# Redesigning a minibinder against a PadR family regulator

The target was a PadR family transcriptional regulator from Bryobacteraceae.

Target sequence: MAAPPKPVDILQGTLNMMILQILLPGKANGYEIAKLIEQRSDELLQVDHGSLYPALRRLESKQLIKAEYEVSPTNRRARYYSLTPAGRKQVALEHSRWQTLVHAITRVMRPA

Starting minibinder: SVDFGKELEAIEAEMRRVAGAGPITAGQYRRLNHALSDLYIKIADLEPTPEEKKIMAQAKALFDKLKKRLAAQ

Here is the predicted structure of the unmutated complex.
């Protein structure tokens, strides 16, 4: 069986903005969030529990997301995350900050 | 919990097979670590039973074991 493509490391702080983006259409549990990030990045990113749950806790402490227990499709109570109104506003701010960072780094990385 | 227990056993068996065949490659490490992480995440969002909490603890111990093995090579 062929080895999967080598994923890249997630830059510090970028996981928070990706979580917020994933939650824009609706609530999701942590497994769904992790899989959606991996799927939408064409498996170039991997989301591990060691990075996922600290990020979720930080977003929750900043009141950008909230967690509620709901019945999953497997008829189990599961912890689901959704954006707060502040979280929805934060998505645009995080996207803007990312674009500024990318632009700045691109200027530094120019060969000439 | 039965499905999670079998999943953990399968990952552990694969770890033993890979470690017994020689040094663990970076690709093998990433695949095994990701499989353990997926299992952990599946349970962590539930209201886990005591048995499922034990599986989470075992997965966490295997994370540490795998990391130590790679570092020692």
């Amino acid at each position: 069986m062929a080895a999967p493509p080598k994923p890249v490391d997630i830059l510090q702080g970028t996981l928070n903005m990706m979580i917020l983006q994933i939650l824009l259409p609706g609530k999701a549990n942590g497994y769904e969030i992790a899989k959606l990030i991996e799927q939408r990045s064409d498996e170039l990113l991997q989301v591990d529990h060691g990075s996922l749950y600290p990020a979720l806790r930080r977003l929750e402490s900043k009141q950008l997301i909230k967690a509620e227990y709901e019945v999953s499709p497997t008829n189990r109570r599961a912890r689901y995350y959704s954006l707060t109104p502040a979280g929805r506003k934060q998505v645009a701010l995080e996207h803007s900050r990312w674009q500024t960072l990318v632009h700045a780094i691109t200027r530094v990385m120019r060969p000439a | 919990s039965v499905d999670f227990g079998k999943e953990l056993e399968a990952i552990e068996a694969e770890m033993r097979r890979v470690a017994g065949a020689g040094p663990i490659t970076a690709g093998q490490y990433r695949r095994l670590n990701h499989a353990l992480s997926d299992l952990y995440i599946k349970i962590a969002d539930l209201e886990p039973t005591p048995e499922e909490k034990k599986i989470m603890a075992q997965a966490k111990a295997l994370f540490d074991k795998l990391k130590k093995r790679l570092a020692a090579q």

All structures and binding outcomes described here came from computational prediction, not from measurement.

## K42M

Lys42, on the binder's second helix, lay against the target's Tyr31. With methionine in its place, predicted affinity was essentially unchanged, and the starting design remained the running best. Met42 leaned on the same ring, suggesting that the contact depended on a run of aliphatic carbons more than on lysine's charge.

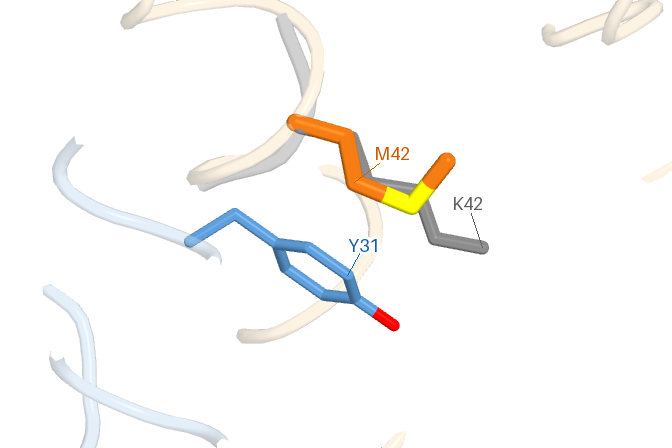
K42M beside the target's Tyr31, with the old side chain in gray, the new one in orange and target residues in blue. In every panel, a dashed line is a polar contact in that particular model; the text counts only contacts that most of the models share.

## L46Q

Leu46, in the binder loop after the second helix, rested against the target's Arg76 and Ala78. Swapping it for glutamine lowered predicted affinity, and the swap was dropped. Gln46 hydrogen-bonded to the target's Thr74 and, through backbone, to Arg76, but lost the leucine's packing. Exposed hydrogen bonds compete with water, so they may have been poor compensation for a nonpolar contact.

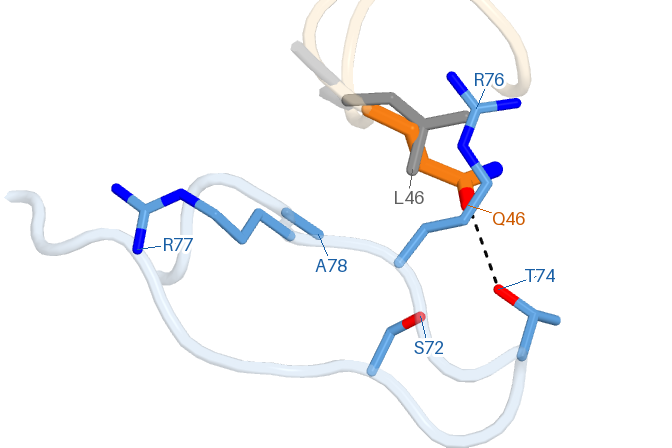
L46Q with the target's Thr74, Arg76 and Ala78.

## K60Q

Lys60, on the binder's third helix, had no persistent contact with the target. Predicted affinity was higher with glutamine, and this design became the running best. Gln60 formed a hydrogen bond to the target's His49, while the binder's His34 settled against the target's Glu38. A neutral amide can donate or accept a hydrogen bond, which probably made it a better partner for the imidazole than a long, charged lysine.

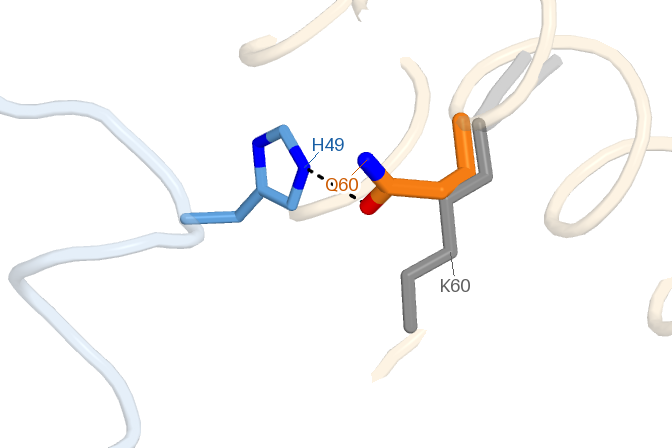
K60Q next to the target's His49.

## D45V

The binder's Asp45, at the end of the second helix, hydrogen-bonded to the target's Tyr53, Tyr81 and Gly30 backbone. It also touched Tyr53 and Arg79, pairing with the latter backbone to backbone. Valine made no appreciable difference to predicted affinity and was not kept. Val45 preserved the main-chain bond to Arg79 and nestled against the target's Asn29, Gly30 and Tyr31. Compact nonpolar packing apparently offset the lost carboxylate bonds.

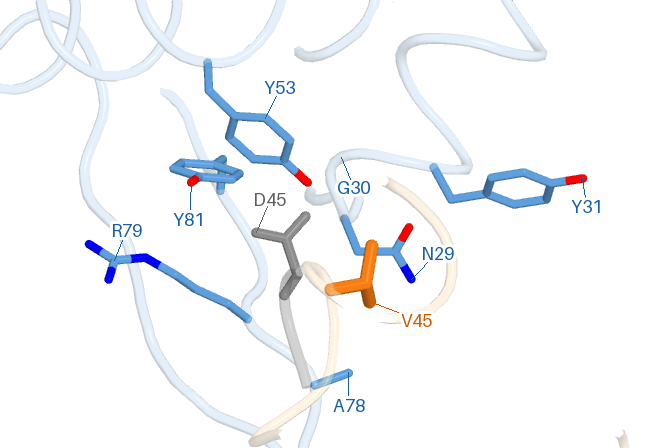
D45V among the target's Asn29, Gly30, Tyr31, Tyr53, Arg79 and Tyr81.

## R30L

Arg30, on the binder's second helix, lay along Lys6 and Pro7 near the target's N terminus. Predicted affinity held level with leucine, so the running best stood. Leu30 only grazed the target's Pro7 and Gln46. The arginine's packing may have been worth little, perhaps because it put a positive charge near a lysine.

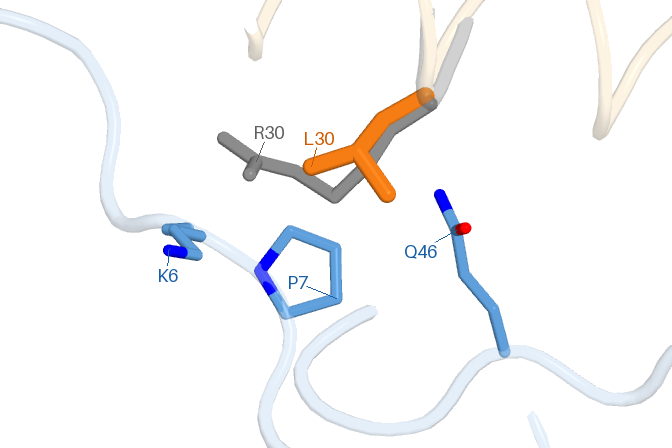
R30L near the target's Lys6, Pro7 and Gln46.

## V2Y, M15Y, K42M and A44G

The binder's Val2, near its N terminus, and Met15, on its first helix, made no lasting target contacts. On the second helix, Lys42 touched the target's Tyr31 and Ala44 its Tyr53. Together the four swaps gave higher predicted affinity, and all were carried into the new running best.

Neither new tyrosine engaged the target, Met42 stayed on Tyr31, and Gly44 only brushed Tyr53. Elsewhere, the binder's Tyr40 gained contact with Tyr53, Ile41 reached the target's Gly30, and His34 hydrogen-bonded to the target's Lys35, while Asp45 let go of Tyr53. Removing the alanine methyl may have let the helix seat differently, but no single swap could be credited; K42M alone had been neutral in the starting design.

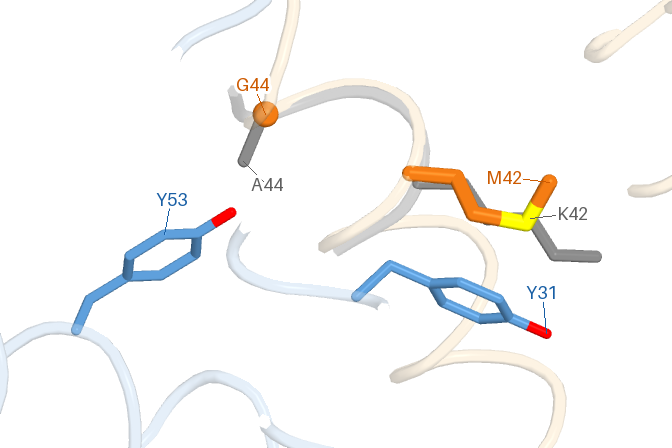
K42M and A44G with the target's Tyr31 and Tyr53.

## F63M

Phe63, on the binder's third helix, lay against the target's Asp48 and His49. The methionine design had about the same predicted affinity and was set aside. Met63 kept the His49 contact but not the one with Asp48, so a flexible nonpolar side chain seemed to cover the histidine adequately.

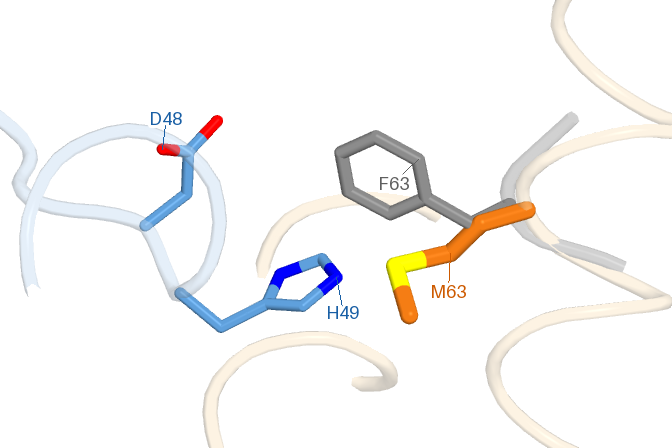
F63M beside the target's Asp48 and His49.

## K65E

Lys65, also on the binder's third helix, did not engage the target. Reversing its charge left predicted affinity much as it was, and lysine was retained. Glu65 found no partner either, consistent with a position outside the interface.

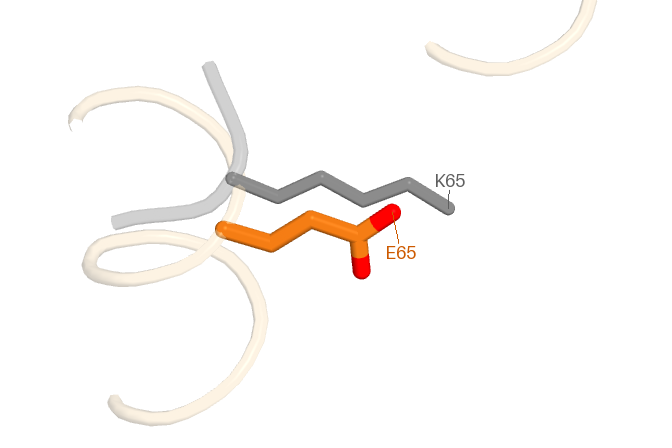
K65E, with no target residue near enough to be drawn.

## R30N, Y40H, L46Y and E52Q

The binder's Arg30 touched the target's Lys6 and Pro7, Tyr40 its His49 and Tyr53, and Leu46 its Arg76 and Ala78. Glu52, on the binder's third helix, made a salt bridge with Arg76. Predicted affinity was far lower with these four swaps, and they were discarded.

The binder could no longer be placed reliably, so new contacts could not be read. Shrinking an aromatic ring, enlarging the loop leucine and neutralizing the glutamate could each have contributed.

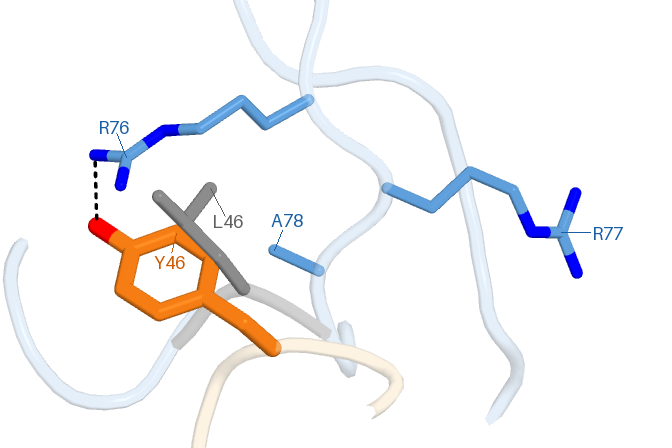
L46Y with the target's Arg76, Arg77 and Ala78.

## N33H

Asn33, on the binder's second helix, had no regular partner on the target. Histidine there gave lower predicted affinity and was not adopted. His33 reached the target's Asp48, while the binder's Phe63 lost touch with that residue. The larger ring may have disturbed the existing fit, though the contacts did not fully explain the decline.

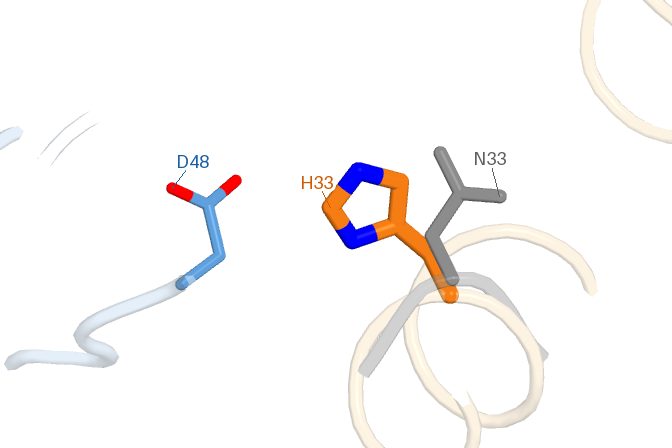
N33H next to the target's Asp48.

## R30L, S37Q, I41E and D45H

All four positions lay along the binder's second helix. Arg30 touched the target's Lys6 and Pro7, while Ser37 touched Asp48 and hydrogen-bonded to His49. Ile41 sat among the target's Gly30, Tyr31, His49 and Leu52, with a backbone hydrogen bond to Tyr53. Asp45 contacted Asn29 and bonded to the backbone of Gly30, Tyr31 and Arg79.

Predicted affinity fell steeply, leaving the running best in place. No trustworthy binding arrangement emerged. R30L alone had been tolerated earlier, which pointed toward the other swaps. Burying a carboxylate in the isoleucine's largely nonpolar pocket was a plausible cause, but bulkier residues at 37 and 45 could also have interfered.

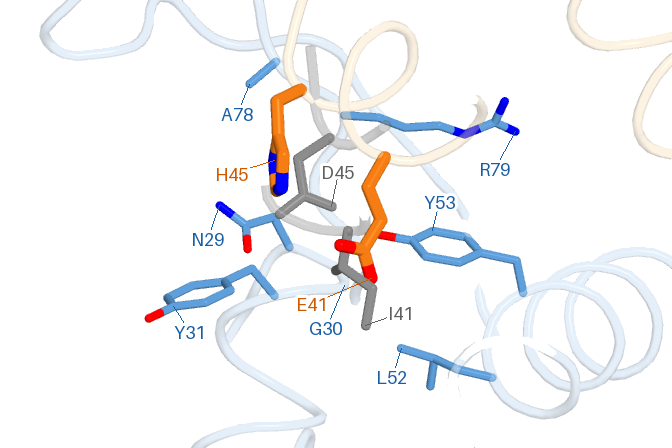
D45H and I41E among the target's Asn29, Gly30, Tyr31, Leu52, Tyr53 and Arg79.

## I41W

Here the binder's Ile41, enclosed by the target's Gly30, Tyr31, His49 and Leu52, was swapped alone. Tryptophan gave much lower predicted affinity and was rejected. The complex was too uncertain to assign contacts. The indole was probably too large for the pocket; taken with the glutamate design, this suggested a need for both modest size and nonpolar character.

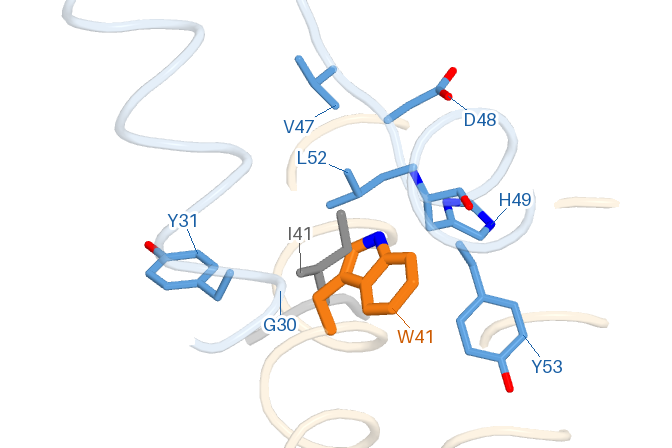
I41W surrounded by the target's Gly30, Tyr31, His49, Leu52 and Tyr53.

## Y40F, M42R, P48K and E52L

The binder's Tyr40 lay against the target's His49 and Tyr53, and Met42 against Tyr31. Pro48, in the binder's loop, just skimmed the target's Arg76, with which Glu52 formed its salt bridge. The combination sharply lowered predicted affinity and went no further.

Again there was no dependable model of the complex. Adding positive charges and removing an acid near an arginine-rich target loop could have been repulsive, and losing proline may have loosened the binder's loop. These effects could not be separated from that of Y40F.

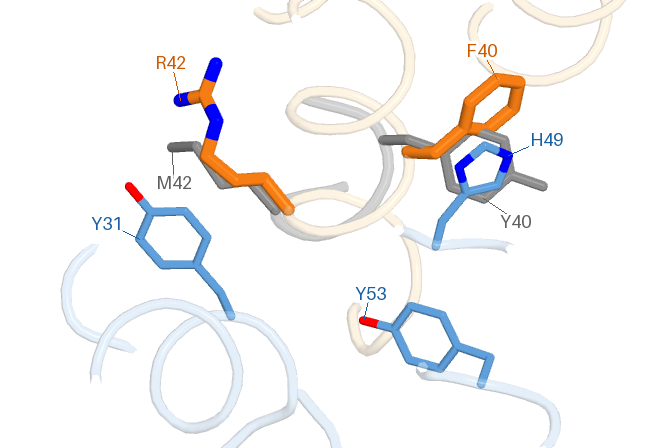
Y40F and M42R with the target's Tyr31, His49 and Tyr53.

## L46R

The binder's Leu46, resting on the target's Arg76 and Ala78, was now changed to arginine. Predicted affinity was far lower, so leucine stayed. Arg46 lay against Arg76 and made a backbone hydrogen bond to it, but lost Ala78. As with glutamine, a polar group seemed a poor substitute for leucine, and a positive charge beside the target's Arg76 and Arg77 likely added to the penalty.

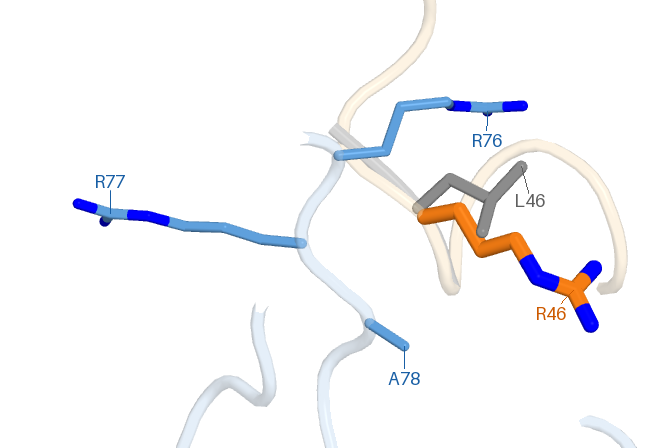
L46R facing the target's Arg76, Arg77 and Ala78.

## D3N, H34K, M42L and L46Q

The binder's Asp3, near its N terminus, made no sustained target contact. Its His34, on the second helix, hydrogen-bonded to the target's Lys35 and Glu38 and touched Gln46. Met42 lay on the target's Tyr31, and Leu46 on Arg76 and Ala78. This design had lower predicted affinity and did not replace the running best.

Asn3 remained unengaged and Leu42 stayed on Tyr31. Lys34 formed a salt bridge with Glu38 but brought its charge close to Lys35. The binder's Gln46 hydrogen-bonded to the target's Thr74 and Arg76, this time retaining the Ala78 contact, while the binder's Glu47 lost its packing against the target's Arg77. L46Q had been unfavorable alone and probably contributed, possibly along with the repulsion at Lys34.

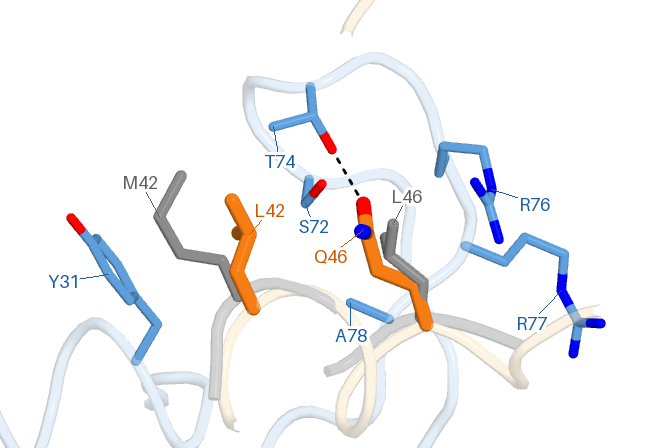
L46Q and M42L with the target's Tyr31, Thr74, Arg76 and Ala78.

## E52D

The binder's Glu52, salt-bridged to the target's Arg76, was shortened to aspartate. Predicted affinity was lower, and glutamate was kept. Asp52 still made the bridge, but the binder's Gln60 lost its hydrogen bond to the target's His49, Phe63 left Asp48, and His34 no longer lay against Glu38. Ile41 gained contact with Asp48. Reaching the arginine with a shorter side chain may have shifted the third helix at the expense of more distant contacts.

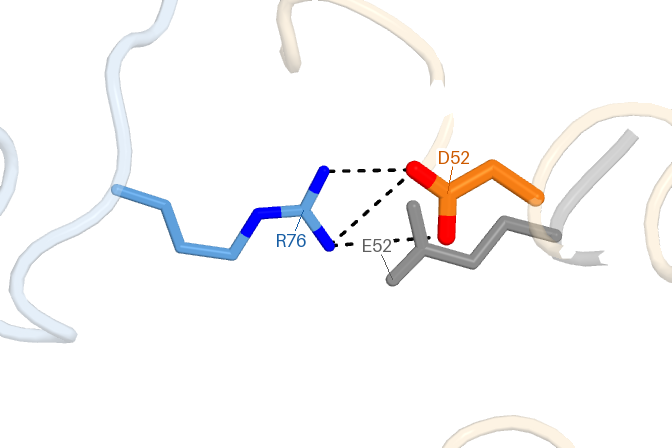
E52D opposite the target's Arg76.

## The final design and what this target wants

The best design overall carried K60Q together with V2Y, M15Y, K42M and A44G. Its predicted affinity was far higher than that of the starting design, and its interface was modelled with confidence.

Final sequence: SYDFGKELEAIEAEYRRVAGAGPITAGQYRRLNHALSDLYIMIGDLEPTPEEKKIMAQAQALFDKLKKRLAAQ

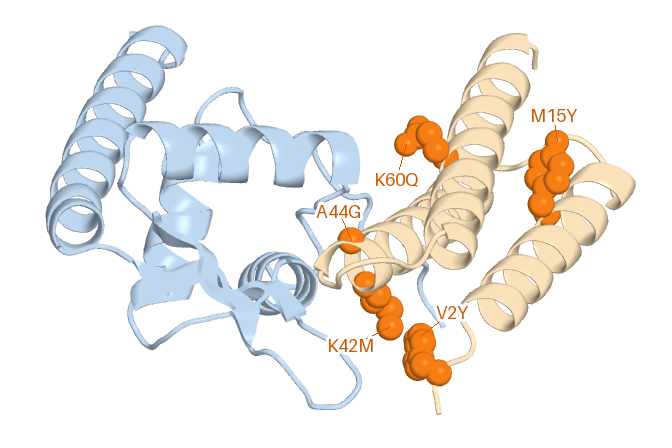
The whole final complex, with the target in pale blue, the binder in pale orange and side chains that differ from the start as orange spheres.

The predictions favored a binder whose second helix set a medium-sized nonpolar residue, Ile41, among the target's Gly30, Tyr31, His49 and Leu52. Around the target's His49, they favored a neutral hydrogen-bonding Gln60 and accepted either phenylalanine or methionine at binder position 63. The binder's Ser37 and Tyr40 also met His49, and its His34 and Asp38 met the target's Lys35, but none was tested alone.

Toward the target's arginine-rich loop, the preferred arrangement was a nonpolar Leu46 and a full-length Glu52 reaching Arg76, with the untested Glu47 bridging to Arg77. Binder position 45 accepted aspartate or valine with its backbone bond to the target's Arg79 intact, and positions 30, 42 and 65 tolerated their single swaps. The predictions argued against tryptophan, and possibly charge, at 41, polar or positive residues at 46, histidine at 33 and a shortened acid at 52.